Engineer: The target is an NlpC/P60 domain-containing protein from bacteria: MWGGNSAKGCDCSGFVQTVYKANGIQLPRDARQQALKGKQIIPADDFSNVEPGDLLFFGTGNRITHVGLSLGGYRFIHQDSEVRLSSFDEHDPDFSAYRKRTFKRIQRILK

The starting antibody Fv, numbered sequentially along each chain, is: VH: EVQLVESGGGLMRPGGSLKLSCAASGFTFSNYNMSWVRQTPEKRLEWVAYINDLGSVIYYADTEKGRFTISRDNAKNTLYLQLSSLKIEDTAMYYCVRRSRRGSYLAYWGQGTSVTVSS VL: DIKMTQSPSSMYASLGERVTFTCKASQDIKNHLSWFQQRPGKSPKTLIYRASNLADGVPSRFSGSGSGQDYSLTISSLEYEDMGVYFCLQDYFAPLTFGGGTKLELK

Computed backbone of the complex, before any changes:
């Protein structure tokens, strides 16, 4: 069971933490703390500088409320009630207008 | 015709504040990500801040974090940069820059507004 | 932060000469490099984006090349209006960082 305790189920930041732990890298448990790690990336409009493993953070106002793991480019995987694929590209079948609208920042943990 | 016209610069003492404005016309302002870039008296170019089209994604250069605030008013087609706690090192020409939708490069530069900080 | 190195700070060339500017990044920037020209008293003007693509309205005598950490801008035949300072910029990593510029002067 990744990410959280069984009473809460897996959540977004726990999912990310588990994936990185499996690769020998420790991250904080909570998405807001994860958002402070690594190097910040400003995405190109076509997301061509976004690489697999980059962390994508989402929120409302000043708050980070969600995190996903980039697959490179526009597509990412995240725990959102279930593990799912999503995309910022309107032409992808897994496009998410909500996640595009609430997107806040990118952090690169891997060098 | 695409136009970016900066204003609000001036002469300030250290510790002072200024709010720079950039009036945009000739394009749909709300569709474009924007940046502020400054040029020092030594002619070095330094990126200052980025704001996306919705105003929801904001980045600052590390040295400007906490002292400067970028914002935009899409209804007024205006980009802003609030400069606070000004230092002599903030003396520069400040450019409003529209980023390209293709490749996201710094495509259109305004004429600049001059900020001078001296005691 | 990614350091962008342009050296020397000045160079001299004659009209009609082939001129090459160089820019070195402190790490691989995956062709996310732009070149800018600043004529005396003017705002910078974008010449090249993504290492090798000409921006709109830029004469074909300008070309960009390179990859990884090493990039070049070439003017195939120098014209009078090409005088000014040339800057490179990486936008692969935040913060965006410029090179220090190379001033091009006529002999």
């Amino acid at each position: 069971m990744w990410g959280g305790n069984s009473a809460k189920g897996c959540d977004c930041s726990g999912f990310v933490q588990t994936v990185y732990k499996a690769n020998g890298i420790q991250l904080p448990r909570d998405a807001r703390q994860q958002a402070l790690k690594g190097k910040q990336i400003i995405p190109a409009d076509d997301f061509s500088n976004v690489e697999p493993g980059d962390l994508l953070f989402f929120g409302t106002g000043n708050r980070i409320t969600h995190v996903g793991l980039s697959l490179g480019g526009y597509r990412f995987i995240h725990q959102d009630s279930e593990v799912r694929l999503s995309s910022f590209d309107e032409h992808d079948p897994d496009f998410s207008a909500y996640r595009k609208r609430t997107f806040k920042r990118i952090q690169r943990i891997l060098k | 015709e695409v136009q970016l016209v900066e204003s609000g610069g001036g002469l300030m003492r250290p510790g002072g504040s200024l709010k720079l404005s950039c009036a945009a016309s000739g394009f749909t302002f709300s569709n474009y990500n924007m940046s502020w870039v400054r040029q020092t008296p030594e002619k070095r170019l330094e990126w200052v801040a980025y704001i996306n089209d919705l105003g929801s994604v904001i980045y600052y250069a590390d040295t400007e974090k906490g002292r400067f605030t970028i914002s935009r008013d899409n209804a007024k087609n205006t980009l802003y940069l609030q400069l606070s706690s000004l230092k002599i090192e903030d003396t520069a020409m400040y450019y409003c820059v529209r980023r390209s939708r293709r490749g996201s490069y710094l495509a259109y530069w305004g004429q600049g507004t001059s900020v001078t900080v001296s005691s | 932060d990614i350091k962008m190195t342009q050296s020397p700070s000045s160079m001299y060339a004659s009209l009609g000469e082939r001129v090459t500017f160089t820019c070195k990044a402190s790490q691989d920037i995956k062709n996310h490099l732009s070149w800018f020209q600043q004529r005396p008293g003017k705002s910078p003007k974008t010449l090249i984006y993504r290492a090798s693509n000409l921006a709109d309205g830029v004469p074909s005598r300008f070309s960009g090349s390179g990859s990884g950490q090493d990039y070049s801008l070439t003017i195939s035949s120098l014209e009078y209006e090409d005088m000014g300072v040339y800057f490179c910029l990486q936008d692969y990593f935040a913060p965006l960082t410029f090179g220090g510029g190379t001033k091009l002067e006529l002999k």

Analyst: Every structure and outcome here comes from computation, with no affinity measured.

Engineer: True or false: VH V57I/VL Y92M changes binding very little.

Analyst: False; predicted binding deteriorates. VH Val57 rests against target Phe103 and Lys104, while VL Tyr92 hydrogen-bonds to target Asn49 and Glu51. Methionine lacks tyrosine's hydroxyl, which may matter, but the variant has no reliable pose and neither substitution can be singled out.

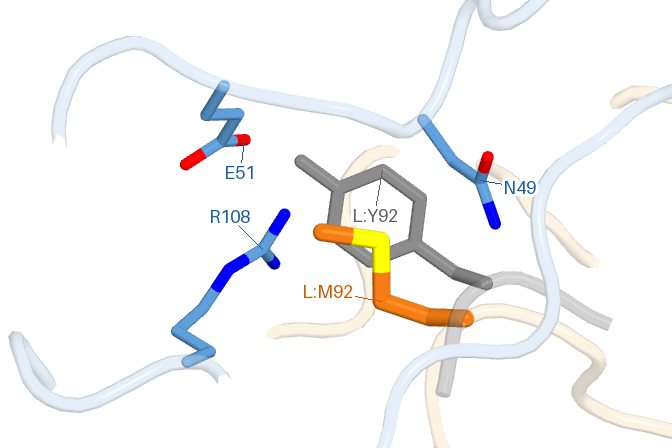
VL Y92M near target Asn49, Glu51 and Arg108, with the old side chain gray, the new one orange and target residues blue. These views use one predicted model apiece and draw its polar contacts as dashes; the text counts only contacts that most of the models share.

Engineer: Estimate whether VH Y50S improves, impairs or maintains binding.

Analyst: It likely maintains it. Serine gives up the tyrosine's contact with target Ile42, and VH Tyr59 loses target Ile41. Meanwhile VH Arg99 gains a salt bridge to target Asp45, which may compensate.

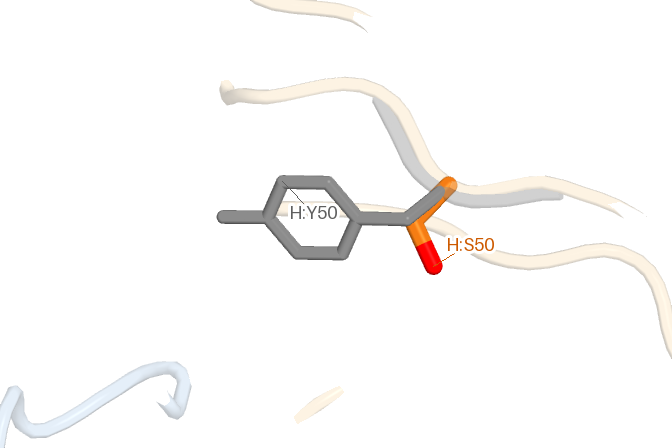
VH Y50S, with the old binder laid onto the new pose and no target residue close enough to draw.

Engineer: Does VH R101N/VL F93Y hurt or help?

Analyst: Neither, by prediction. Arginine and asparagine at VH 101 both merely graze target Asp45. VL Phe93 lies against target Lys39, Ile41 and Arg108; tyrosine retains only Ile41, at no apparent cost.

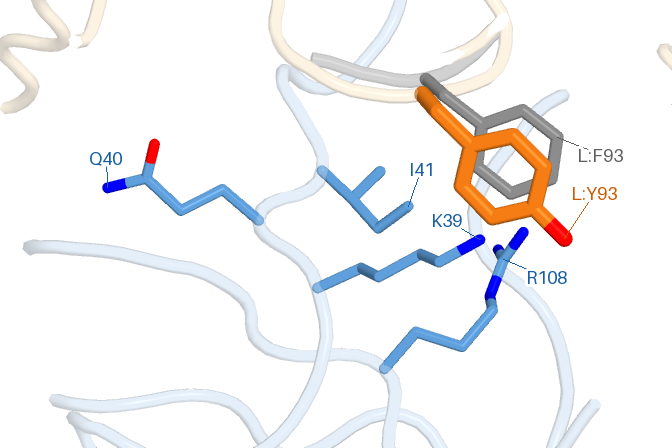
VL F93Y beside target Lys39, Gln40, Ile41 and Arg108.

Engineer: How would you describe the impact of VH Y59K/S104W?

Analyst: Strongly negative, most likely. VH Tyr59 covers target Gln40, Ile41, Ile42 and Arg105, and VH Ser104 hydrogen-bonds to target Asp45. No dependable pose emerges for the variant. Losing the broad ring or crowding the serine's site could each be responsible.

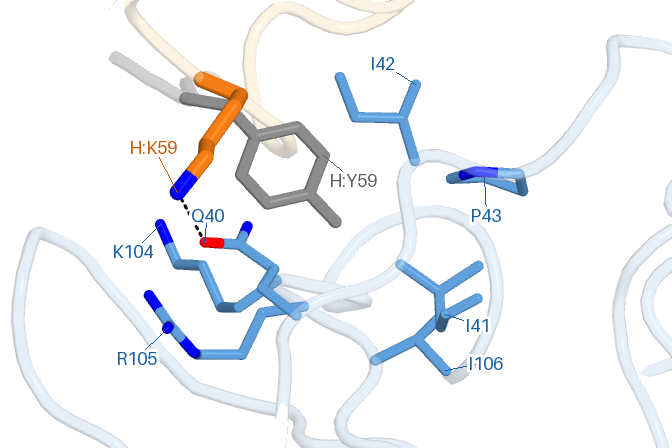
VH Y59K with target Gln40 to Pro43 and Lys104 to Ile106.

Engineer: Would you keep VL R50Y or drop it?

Analyst: Either way; predicted binding hardly shifts, so the parent sequence stays. The arginine forms a salt bridge with target Asp46 and a hydrogen bond with Ser48, and tyrosine holds neither. Those bonds appear dispensable, perhaps because water competes for them.

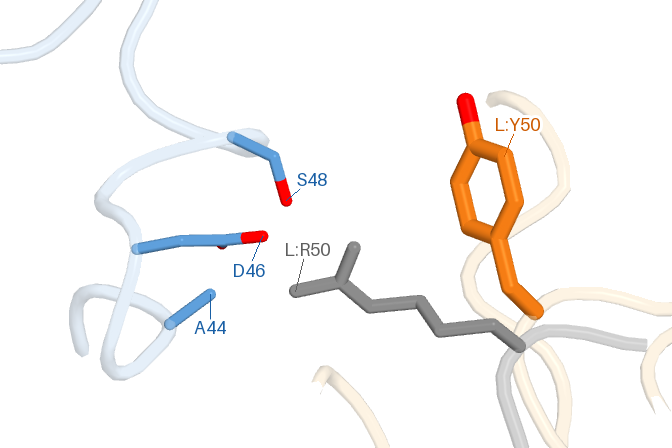
VL R50Y near target Ala44, Asp46 and Ser48.

Engineer: True or false: VH L54V changes binding very little.

Analyst: True, in the model. Leucine and valine both just brush target Arg101, so shortening the side chain sacrifices little. A salt bridge from VH Arg99 to target Asp45 appears without evident benefit.

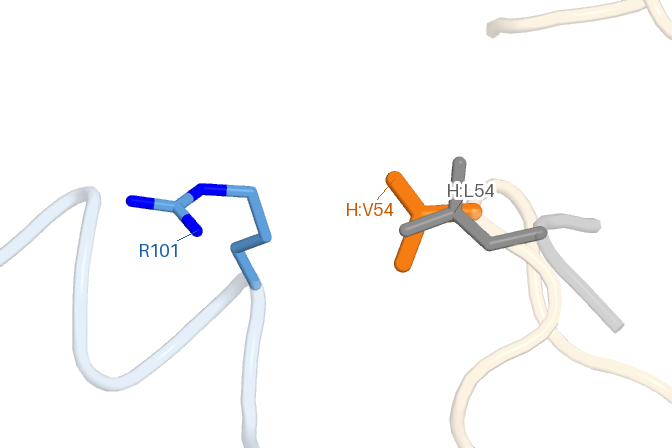
VH L54V beside target Arg101.

Engineer: Would VH Y50F/VL F93D improve, impair or maintain binding?

Analyst: It likely impairs it, and the pose becomes uncertain. Since VH 50 tolerates even serine, suspicion falls on replacing the VL ring beside target Ile41 with a short, charged side chain, though this pair cannot establish that.

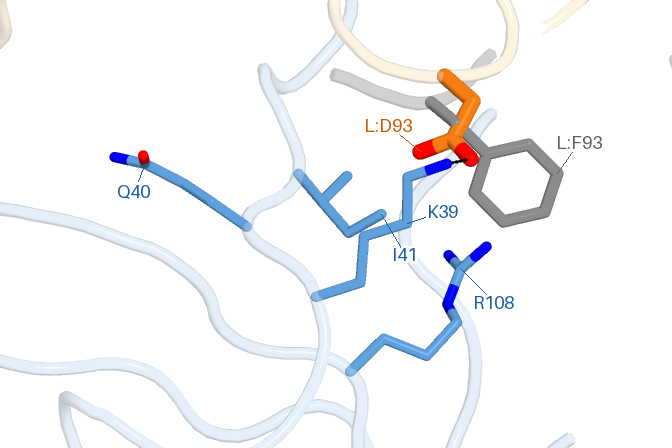
VL F93D with target Lys39, Gln40, Ile41 and Arg108.

Engineer: Say whether VH R101Y/S104N hurts or helps.

Analyst: Neither is expected. Tyrosine at VH 101 stays as marginal to target Asp45 as arginine. Asparagine loses VH Ser104's hold on target Ala44 and Asp45, but VH Arg99 pairs with that aspartate, possibly offsetting the loss.

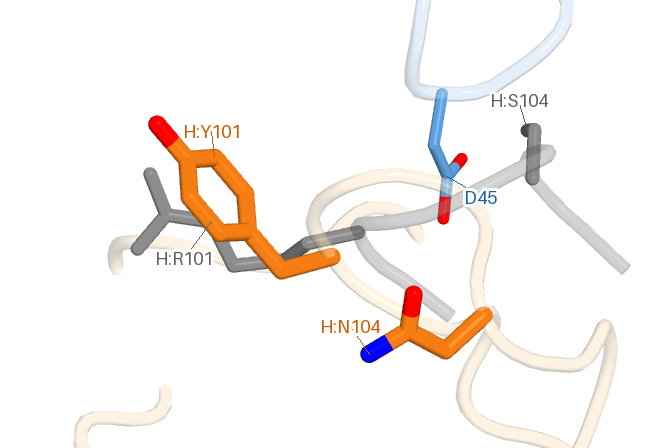
VH S104N/R101Y near target Asp45, with the old binder laid onto the new pose.

Engineer: What is the impact of VH R101G?

Analyst: Positive, most likely, and this becomes the parent sequence. Where arginine hardly reaches target Asp45, glycine hydrogen-bonds to it through the backbone, and VH Arg99 adds its salt bridge. That bridge also appears in neutral variants, so the likelier explanation is that glycine lets CDR-H3 bring its backbone into position.

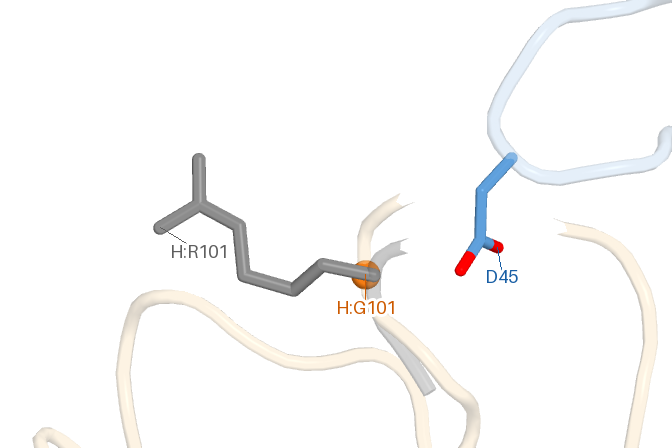
VH R101G beside target Asp45.

Engineer: Keep or drop VL D91E/F93W?

Analyst: Keep it as the parent sequence; predicted binding improves. VL 91 makes the same backbone hydrogen bond to target Asn49 with either acid. VL Phe93 by now only skims the target, whereas the larger tryptophan spreads over target Lys39, Ile41, Arg108 and Leu110. VL Lys30 also gains a salt bridge to target Glu51. The ring is a plausible contributor, but the substitutions share the credit.

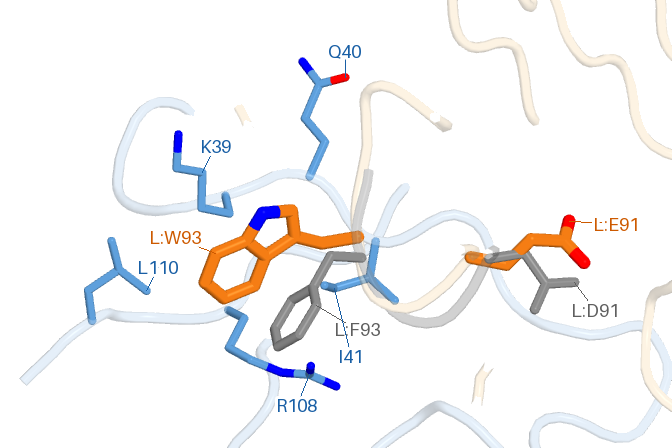
VL F93W/D91E with target Lys39, Gln40, Ile41, Arg108 and Leu110.

Engineer: True or false: VH R99S changes binding very little.

Analyst: True, as predicted. Serine replaces the salt bridge to target Asp45 with a hydrogen bond. VH Asn33 lets go of that aspartate while the backbones of VH Arg102 and Gly103 engage it, suggesting that neutral donors can stand in for a positive charge.

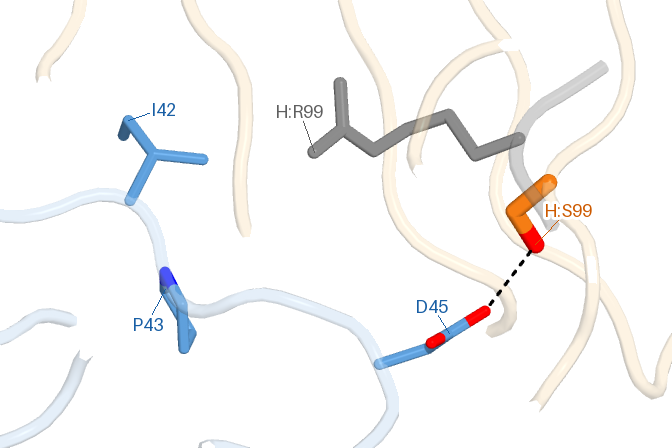
VH R99S near target Ile42, Pro43 and Asp45.

Engineer: Estimate the effect of VH G103D/VL K30N.

Analyst: It likely impairs binding. VH Gly103 sits at the fringe of target Asp46, where an added acid might be repelled, and the aspartate finds no lasting contact. VL Asn30 forfeits the lysine's salt bridge to target Glu51. Either could hurt, since both make the binder more negative near target acids.

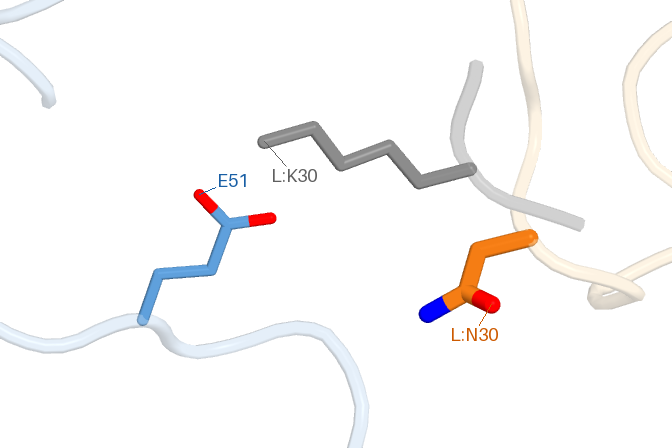
VL K30N near target Glu51.

Engineer: Does VL W93D hurt or help?

Analyst: It is predicted to hurt. Aspartate gains a salt bridge to target Lys39 but abandons the tryptophan's contacts with target Ile41, Arg108 and Leu110. The charge pair apparently does not repay the lost coverage.

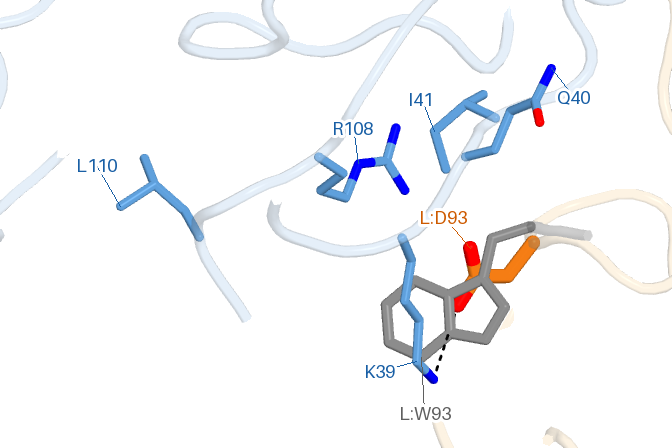
VL W93D with target Lys39, Gln40, Ile41, Arg108 and Leu110.

Engineer: How would you describe the impact of VL W93E?

Analyst: Negligible, most likely, so tryptophan stays. Of the ring's partners, glutamate keeps only target Lys39, which means lost coverage alone cannot explain the aspartate result. The longer side chain may fit more comfortably, but the contacts don't settle it.

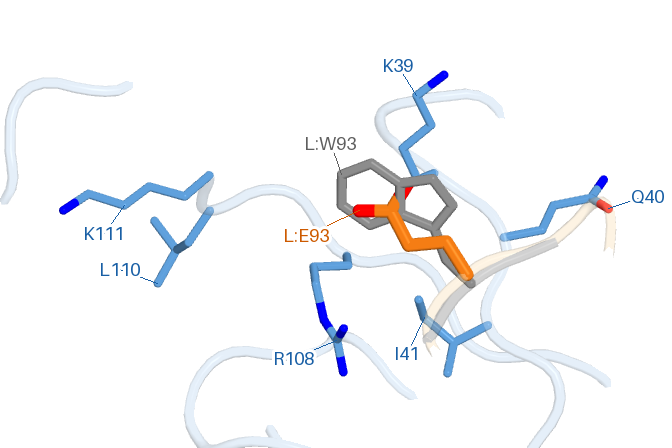
VL W93E with target Lys39, Gln40, Ile41, Arg108, Leu110 and Lys111.

Engineer: Would you keep VH V57F/VL L96Y or drop it?

Analyst: Keep it; predicted binding improves greatly, making this the parent sequence. VH Val57 reaches only target Phe103 and Lys104, while phenylalanine extends to Ile42, Pro43, Arg105 and Ile106 as well. VL Tyr96 preserves leucine's contact with target Ile42 and adds a hydrogen bond to its backbone. Both rings seem suited to this partly nonpolar surface, even though VH Tyr59 loses target Ile41 and Arg105. Their separate contributions are unknown.

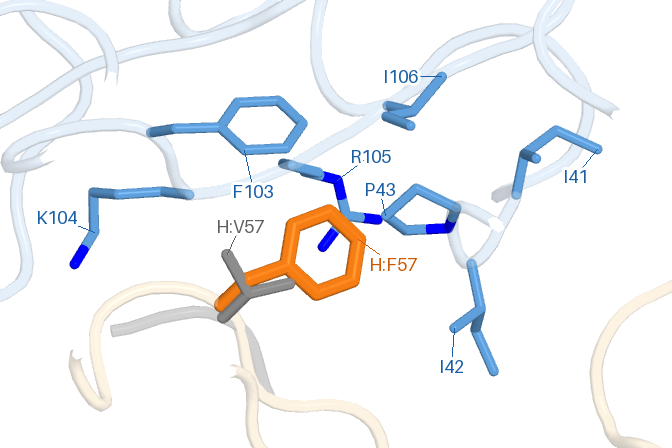
VH V57F with target Ile41 to Pro43 and Phe103 to Ile106.

Engineer: True or false: VH R99I/S104K changes binding very little.

Analyst: False; predicted binding deteriorates sharply. VH Arg99's salt bridge and VH Ser104's hydrogen bond to target Asp45 both vanish, as does the bond from VH Gly101. Each position has tolerated a small polar replacement, so these bulkier ones may disrupt the loop's fit together.

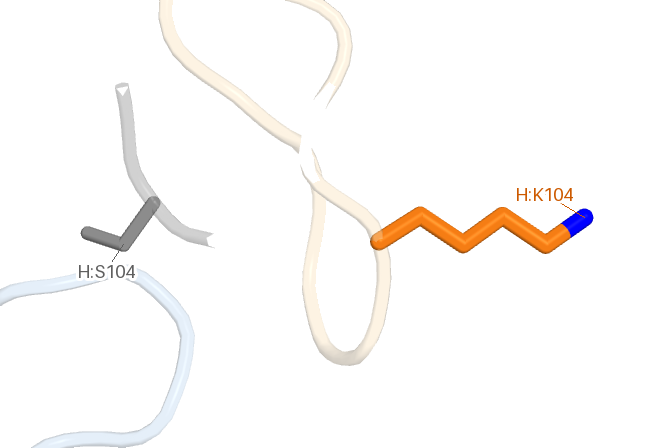
VH S104K, with the old binder laid onto the new pose and no target residue close enough to draw.

Engineer: Does VH G101M/VL Y92L improve, impair or maintain binding?

Analyst: It likely impairs it severely. Methionine loses glycine's backbone bond to target Asp45. Leucine cannot reproduce VL Tyr92's hydrogen bonds to target Glu51 and Arg108, and it also leaves Asn49. Polar anchors go in both chains, so the blame cannot be divided.

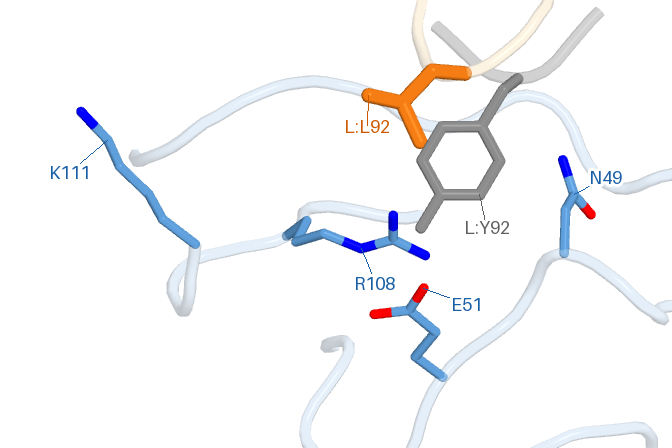
VL Y92L near target Asn49, Glu51, Arg108 and Lys111.

Engineer: Say whether VH F57D hurts or helps.

Analyst: It is expected to hurt badly, and no trustworthy pose remains. Phenylalanine lies across target Ile42, Pro43 and Phe103 to Ile106. Despite nearby target Lys104 and Arg105, a small acid is a poor replacement, suggesting that this site needs nonpolar surface.

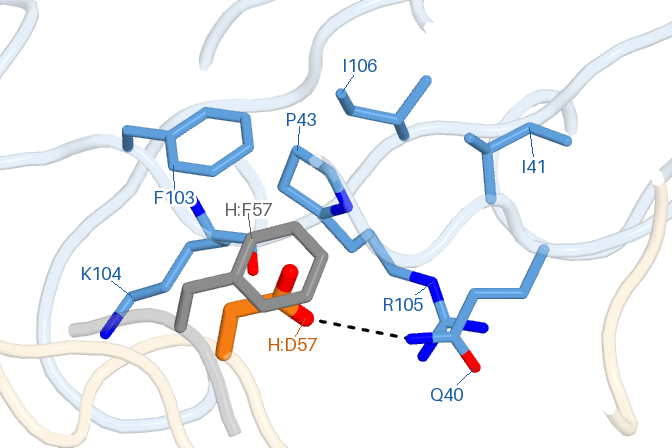
VH F57D with target Gln40, Ile41, Pro43 and Phe103 to Ile106.

Engineer: Which design is best overall, and what does this target want?

Analyst: The best carries VH V57F/R101G and VL D91E/F93W/L96Y, with a confidently modelled interface and far better predicted binding than the start: VH: EVQLVESGGGLMRPGGSLKLSCAASGFTFSNYNMSWVRQTPEKRLEWVAYINDLGSFIYYADTEKGRFTISRDNAKNTLYLQLSSLKIEDTAMYYCVRRSGRGSYLAYWGQGTSVTVSS VL: DIKMTQSPSSMYASLGERVTFTCKASQDIKNHLSWFQQRPGKSPKTLIYRASNLADGVPSRFSGSGSGQDYSLTISSLEYEDMGVYFCLQEYWAPYTFGGGTKLELK

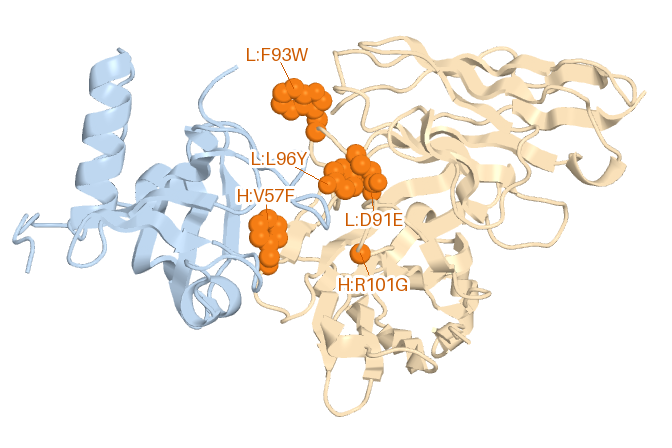
The final complex, with the target pale blue, the binder pale orange and side chains that differ from the start as orange spheres.

The predictions favor aromatic coverage around target Ile42 and the stretch from Phe103 to Ile106: phenylalanine at VH 57, alongside tyrosines at VL 96 and VH 59. At target Asp45 they favor a close-fitting CDR-H3, with glycine at VH 101, a hydrogen-bond donor at VH 99 and a small polar residue at VH 104. Toward target Glu51 and Arg108 they favor tyrosine at VL 92, although its replacements all come paired with other substitutions. Tryptophan suits VL 93, beside target Lys39 and Ile41, but glutamate does about as well. VH 50, VH 54 and VL 50 tolerate change in the starting design.

The predictions argue against aspartate at VH 57 or VL 93 and, less directly, against bulk at VH 104 or added negative charge facing the target's acids. They reward close fit and backbone hydrogen bonds more consistently than they reward an extra salt bridge.